A tryptophan near the very end of the target chain sat at the centre of this site, with side chains from a nanobody's framework and all three CDRs gathered around it. The target was an Ead/Ea22-like family protein. Every structure and binding verdict here was predicted by computer, and none was measured.

The target: MSTTNFLDSLDYEQLKFCRDECEARIRAIKEEEKKVAWAVTDRGINFGWFRTEDYPKAVECLAAAAAERWADADKENPGTRYELNIAIEGERLPLSEYNALFADGQWG

The starting nanobody: QLQLVESGGGLVQAGGSMRLSCAASGTRKLYTMGWHRQAPGKQRELVAKIIDGVTYYDDSVKGRFTISRDNTKNTVYLQMNSLKVEDTAVYYCAARDTSGKFVDYWGQGTQVTVSS

Co-folded model of the target and the binder:
């Protein structure tokens, strides 16, 4: 059933209830606790995620990735050294999404 | 579909060494790979992981185990030295595809038994 078909089936009081429920759910999303996860990336390629408190490990990963790619740059394709864009990017995530990044602790 | 194949397990005396290997099928580069273990009656625990080239170890194996990766393949190794009876477990290779939505892959496991 499509959202439009469902809404068309509702009377006035049911529509008011749906509006209020939608507003409550939107408010809960806005108020959901968030945490920053750190990604180490190069031009959109994500190597891995690090917990909020593991920013120093993300920096360690960035330094190692940069050194390796700089040393290997231009060996196969000239000019690739100057296309490197290795960065740490923070993502503010709802707690449920944050925990999912780490498989509920299985990956540290 | 991606598959992980472990090899190298078996029986070893305490104080001995063993090397585990895990090959991922396919051509897709996996930046996050690792080893987990599960001893009888215990929960599965992370032993070591590697993200691109940076390694992480559980405190119980630090200094004794070394994770490494072949830069040209999706193959990861675990060198286990100074083995203890407490290291007896089924060892699982694991990998994480971090492109798009995250998908975790697990091998079937290989038994490591350390005898006193």
């Amino acid at each position: 059933m499509s959202t439009t078909n469902f809404l068309d089936s509702l009377d006035y009081e049911q529509l008011k209830f749906c509006r209020d429920e939608c507003e409550a759910r939107i408010r809960a999303i806005k108020e959901e606790e968030k945490k920053v996860a750190w990604a180490v990336t190069d031009r959109g390629i994500n190597f891995g995620w690090f917990r909020t408190e593991d920013y120093p490990k993300a920096v360690e990963c960035l330094a190692a990735a940069a050194a390796e790619r700089w040393a290997d740059a231009d060996k196969e394709n000239p000019g690739t050294r100057y296309e490197l864009n290795i960065a740490i990017e923070g993502e503010r995530l709802p707690l449920s999404e944050y925990n999912a990044l780490f498989a509920d602790g299985q990956w540290g | 579909q991606l598959q992980l194949v472990e090899s190298g397990g078996g029986l070893v005396q305490a104080g001995g060494s063993m090397r585990l290997s895990c090959a991922a099928s396919g051509t897709r580069k996996l930046y996050t790979m690792g080893w987990h273990r599960q001893a009888p009656g215990k929960q599965r625990e992370l032993v070591a992981k590697i993200i691109d080239g940076v390694t992480y170890y559980d405190d119980s194996v630090k200094g004794r185990f070394t994770i490494s990766r072949d830069n040209t393949k999706n193959t990861v190794y675990l060198q286990m030295n100074s083995l203890k009876v407490e290291d007896t477990a089924v060892y699982y290779c694991a990998a994480r595809d971090t492109s798009g939505k995250f998908v975790d892959y697990w091998g079937q496991g290989t038994q490591v038994t350390v005898s006193s």

Numbering runs sequentially along each chain, with no antibody scheme, which makes our tryptophan W107. We'll compare each mutant with the template, the best design up to that point.

## Mutant 1

We begin in CDR3, with A94→V and R96→Q. Both original residues lay against target W107, and R96 also hydrogen-bonded to the backbone of target L101. Predicted binding was weaker. The mutant had no reliable pose, so crowding and a lost hydrogen bond are only possible explanations.

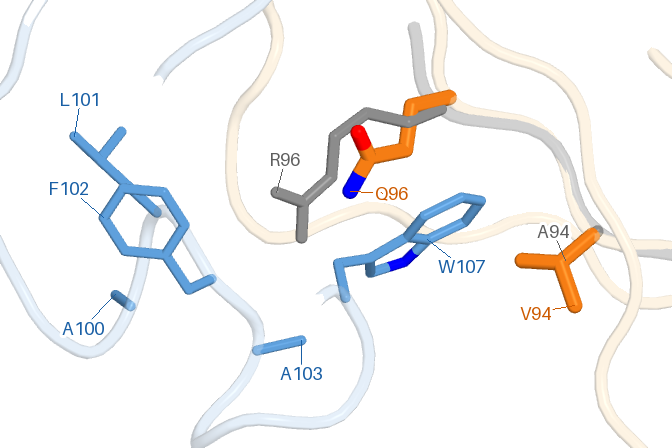
A94→V and R96→Q overlaid on the template's pose near target L101 and W107, with old side chains gray, new ones orange and target residues blue. Throughout, dashed lines are the polar contacts of just the one model drawn; some don't hold up in repeat predictions, and the text doesn't count them.

## Mutant 2

G34→S in CDR1 came with A94→Q. The glycine had grazed target W107, while the alanine rested against it. Predicted affinity fell, and the nanobody's placement became uncertain. Both mutations added bulk beside the tryptophan, where room may have been scarce.

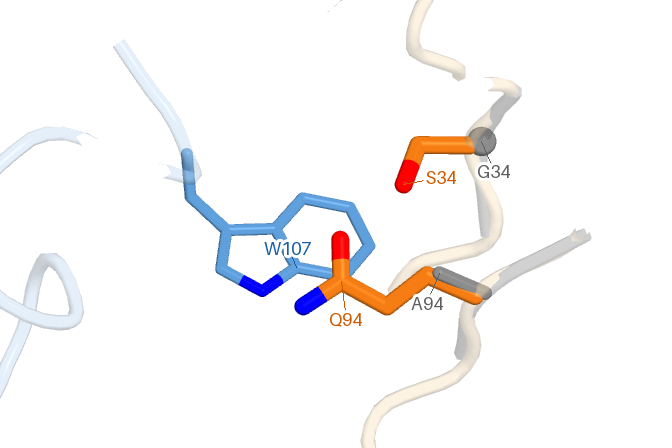
G34→S and A94→Q on the template's pose, beside target W107.

## Mutant 3

Next came T32→I in CDR1 and R96→Y. The old residues both touched target W107 and hydrogen-bonded to the target backbone, at F47 and L101 respectively. The pair came out behind in the prediction, without a dependable pose. Isoleucine lacks threonine's hydroxyl, and tyrosine cannot mimic arginine, so either could have been responsible.

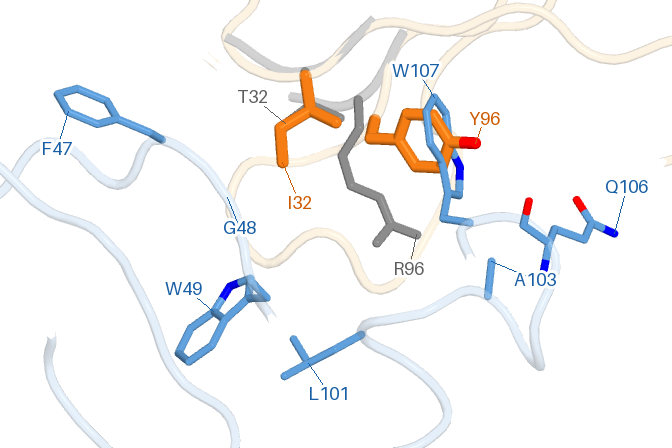
T32→I and R96→Y on the template's pose, near target F47, L101 and W107.

## Mutant 4

G34→F put a ring where glycine had skimmed target W107, and V54→K put a charge where a CDR2 valine had met target E60 and C61. Predicted affinity was lower. No trustworthy pose emerged to separate the effect of bulk from that of charge.

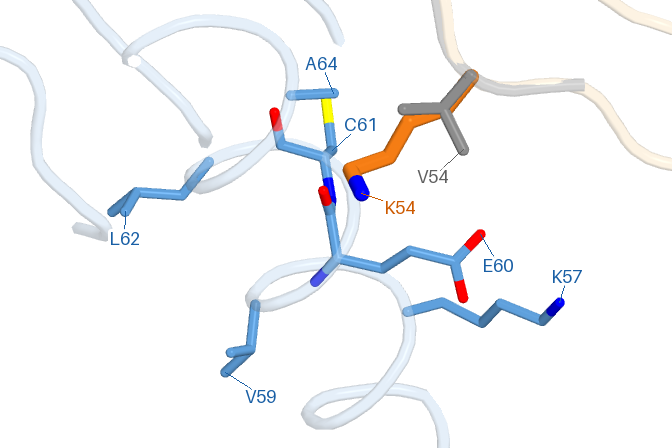
V54→K on the template's pose, near target K57, E60 and C61.

## Mutant 5

Y56→F removed just a hydroxyl from a CDR2 ring lying against target F50 and K57. This was predicted to destabilize the complex. The pose became uncertain, and since the tyrosine had shown no hydrogen bond to the target, the contacts don't explain why.

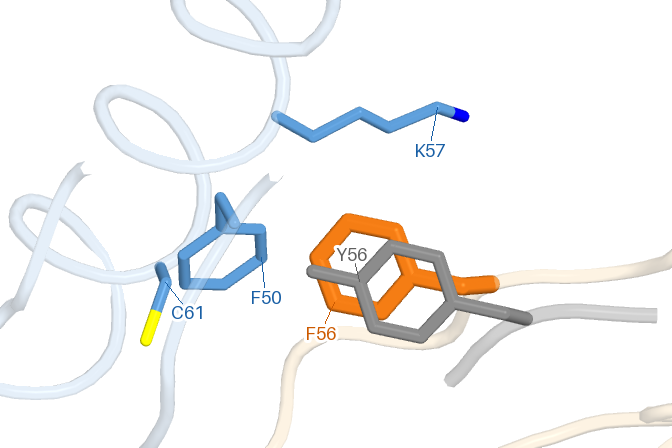
Y56→F beside target F50, K57 and C61.

## Mutant 6

V54→I enlarged the side chain touching target E60 and C61, while F102→Y added a hydroxyl to the CDR3 ring on target W49 and L101. Predicted binding weakened, with no convincing pose. Tight packing may have been disturbed, but we can't assign that to either mutation.

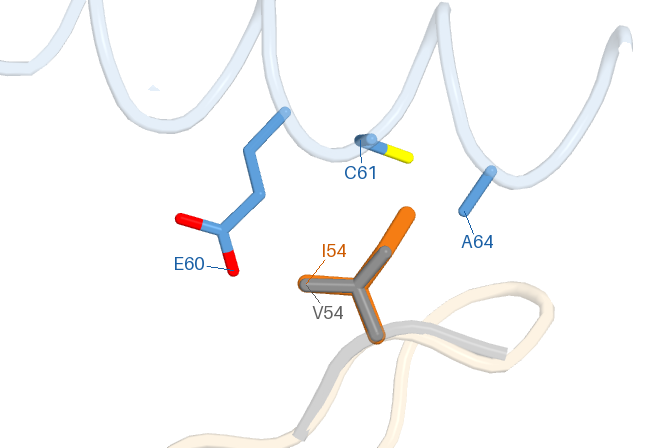
V54→I on the template's pose, near target E60, C61 and A64.

## Mutant 7

I51→A shortened a CDR2 side chain that touched two target rings, F47 and F50. The mutant came out behind in the prediction. It could not be placed reliably, though lost hydrophobic contact is a reasonable inference.

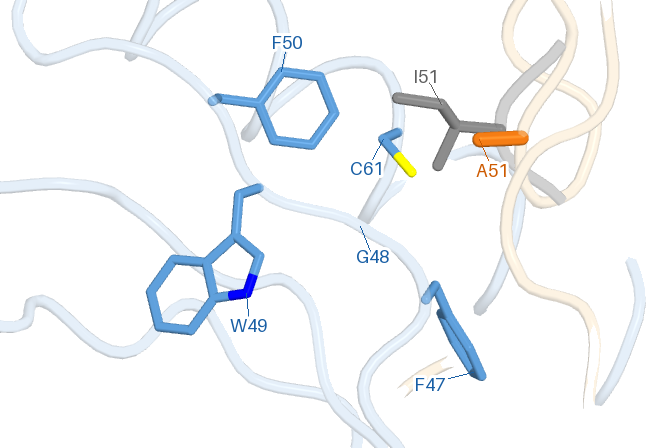
I51→A on the template's pose, near target F47 and F50.

## Mutant 8

In CDR3, T98→G accompanied F102→R. The threonine had hydrogen-bonded to the backbone of target N46, and the phenylalanine had covered target W49 and L101. Predicted affinity fell, leaving the pose unresolved. A floppier loop or the loss of an aromatic surface could account for that.

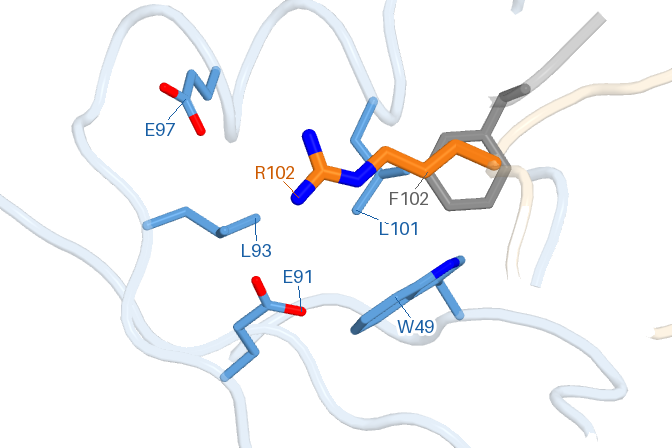
F102→R among target W49, E91, E97 and L101.

## Mutant 9

G53→K gave a side chain to a CDR2 position with no consistent target contact. Predicted binding was stronger. The lysine formed a salt bridge with target E68, and elsewhere binder K101 gained one with target E97. Pairing with these acidic residues probably helped, and this mutant became the template.

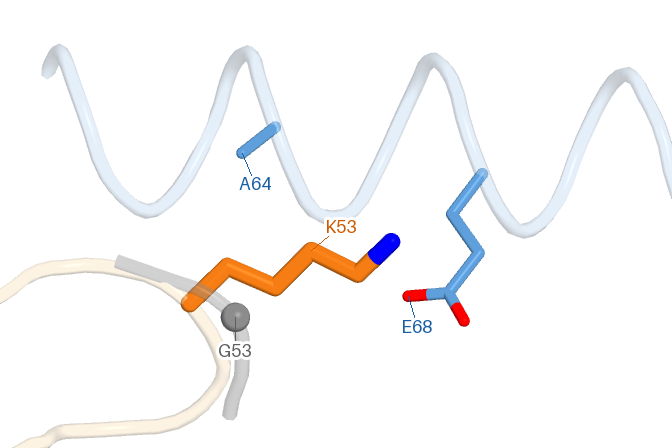
G53→K beside target A64 and E68.

## Mutant 10

Now consider D52→V with K101→R. In CDR2, D52 had formed a salt bridge with target R69 while sitting near the like charge of target E68. In CDR3, K101 had paired with target E97.

Predicted affinity rose sharply, and both mutations entered the template. V52 nestled against target F47, C61, A64 and A65, a largely nonpolar patch that presumably suited valine better than aspartate. R101 lay along target W49 and L101 and bridged to both E91 and E97.

The surroundings shifted too. Binder K53 lost its bridge to target E68, but binder K29 and the nanobody's own R69 took up that partner, and K29 also reached target D72. Neither mutation was tested alone, so the credit can't be divided.

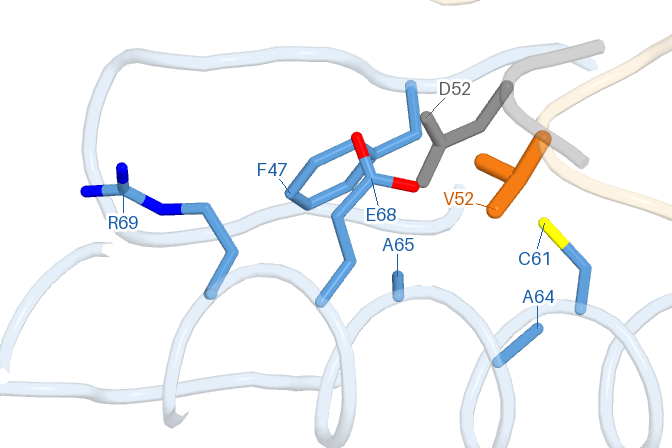
D52→V among target F47, C61, A64, A65, E68 and R69.

## Mutant 11

Y31→I replaced the CDR1 ring resting on target I45 and F47. Predicted binding was far weaker, and no reliable pose remained. Isoleucine is hydrophobic too, so this target strand may need the reach and flat face of an aromatic residue.

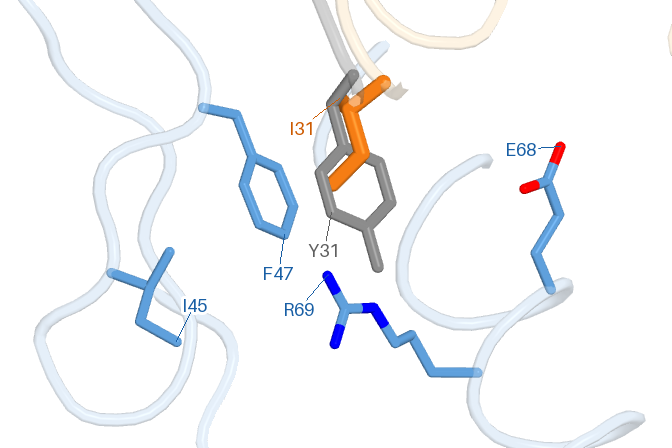
Y31→I beside target I45 and F47.

## Mutant 12

A94→M, on its own, lengthened the small side chain against target W107. Predicted affinity was lower. The methionine only brushed target D104, and binder T32 lost its packing against W107, although new contacts appeared elsewhere. Together with the valine and glutamine mutants, this suggests that position 94 had little room to spare.

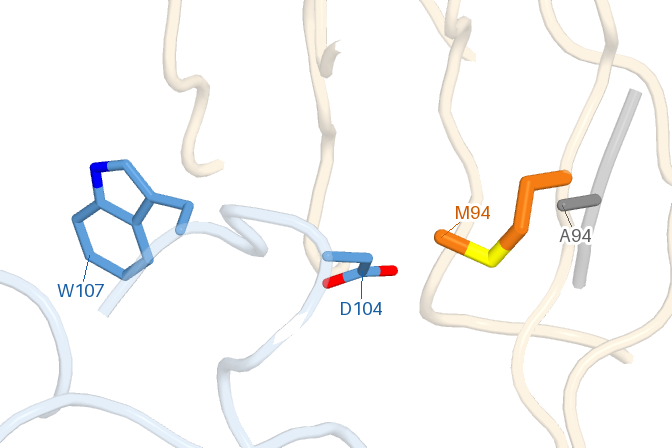
A94→M near target D104 and W107.

## Mutant 13

A95→L was paired with T98→N. The alanine had scarcely reached target W107, while the threonine now touched target I45 and shared a backbone-to-backbone hydrogen bond with N46. Predicted binding was essentially unchanged, so the template stayed. L95 remained marginal, and N98 hydrogen-bonded to the target backbone at N46 and F47, perhaps an even trade.

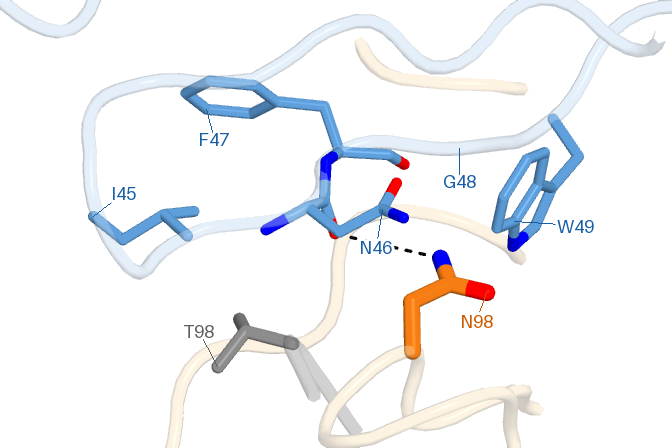
T98→N alongside target I45, N46 and F47.

## Mutant 14

Y56→L removed a ring that, in this template, only grazed target G108. Predicted affinity held about level, and the tyrosine was kept. Leucine found no steady partner. Since phenylalanine had fared worse in the starting design, this position's importance may depend on the surrounding interface.

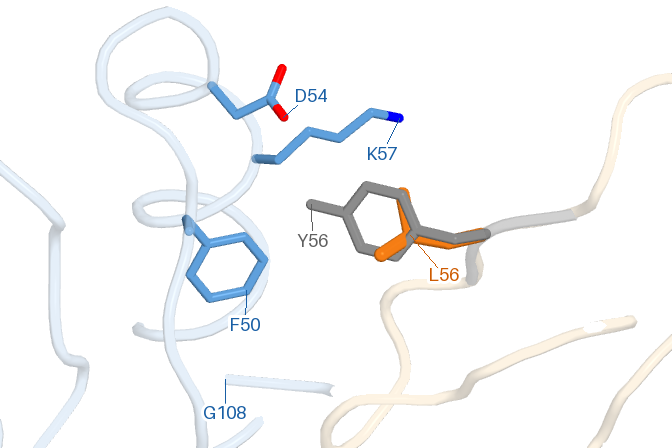
Y56→L with target F50, D54, K57 and G108.

## Mutant 15

M33→V altered a CDR1 residue at the fringe of target W107. The prediction was roughly a tie, and the template stood. Valine was just as peripheral, which may explain the tolerance. Binder N71 gained a hydrogen bond to target D72, while binder K29 lost its bridge to target E68.

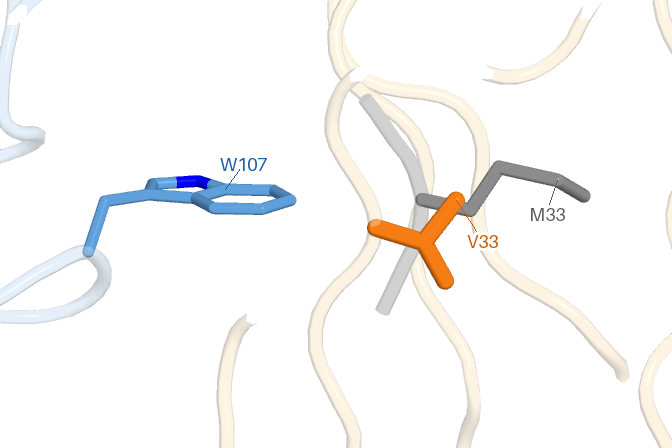
M33→V near target W107.

## Mutant 16

F102→Y returned alone, at a ring that now contacted target A100, L101 and Q106. It was predicted to stabilize the complex and was kept. Tyrosine retained those partners, while neighbouring binder V103 gained packing and a backbone hydrogen bond with target Q106, suggesting a better-seated loop. Mutant 6 may therefore have suffered from V54→I, or from its different template.

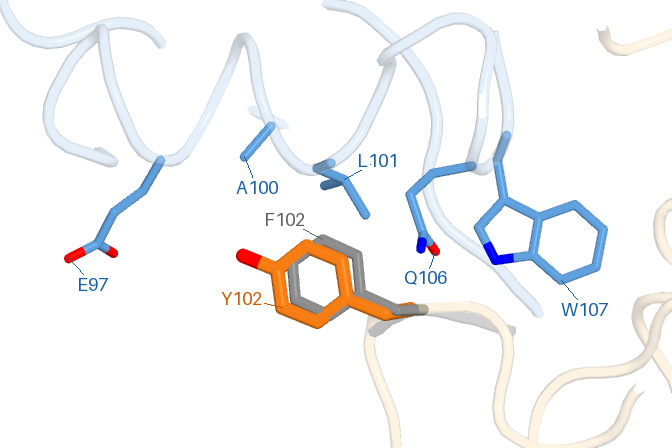
F102→Y beside target A100, L101 and Q106.

## What the predictions favor

Mutant 16 was the best overall. Carrying D52→V, G53→K, K101→R and F102→Y, it came out far ahead of the start in the prediction.

Its sequence: QLQLVESGGGLVQAGGSMRLSCAASGTRKLYTMGWHRQAPGKQRELVAKIIVKVTYYDDSVKGRFTISRDNTKNTVYLQMNSLKVEDTAVYYCAARDTSGRYVDYWGQGTQVTVSS

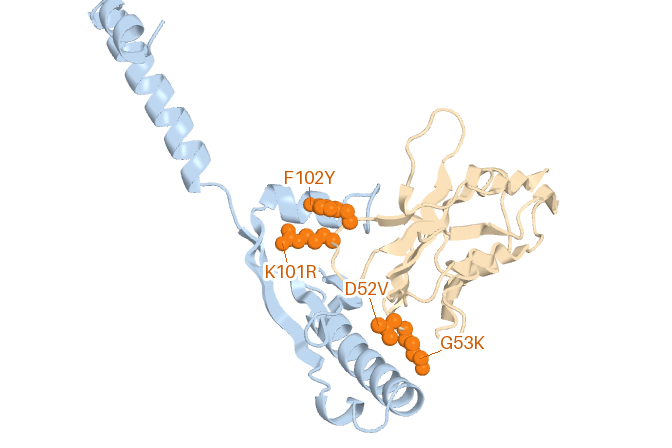
The final complex, with the target pale blue, the nanobody pale orange and side chains that differ from the start as orange spheres.

So what does this target want? Around its W107, the predictions favor a close fit, with a small alanine at binder position 94 and with T32, K49 and R96 combining packing with hydrogen bonds to the target backbone. For target I45, F47, F50 and the nearby helix, they favor an aromatic ring at binder position 31 and branched hydrophobic side chains at 51, 52 and 54.

The target's acidic residues appear to suit positive partners, such as binder K29 and R101. Lysine at binder position 53 also helped, although it ended up against target A64, and tyrosine was preferred at 102 in the later interface. The things to avoid, by these predictions, are bulk at 94, losing the ring at 31, trimming 51 and, less certainly, a negative charge at 52.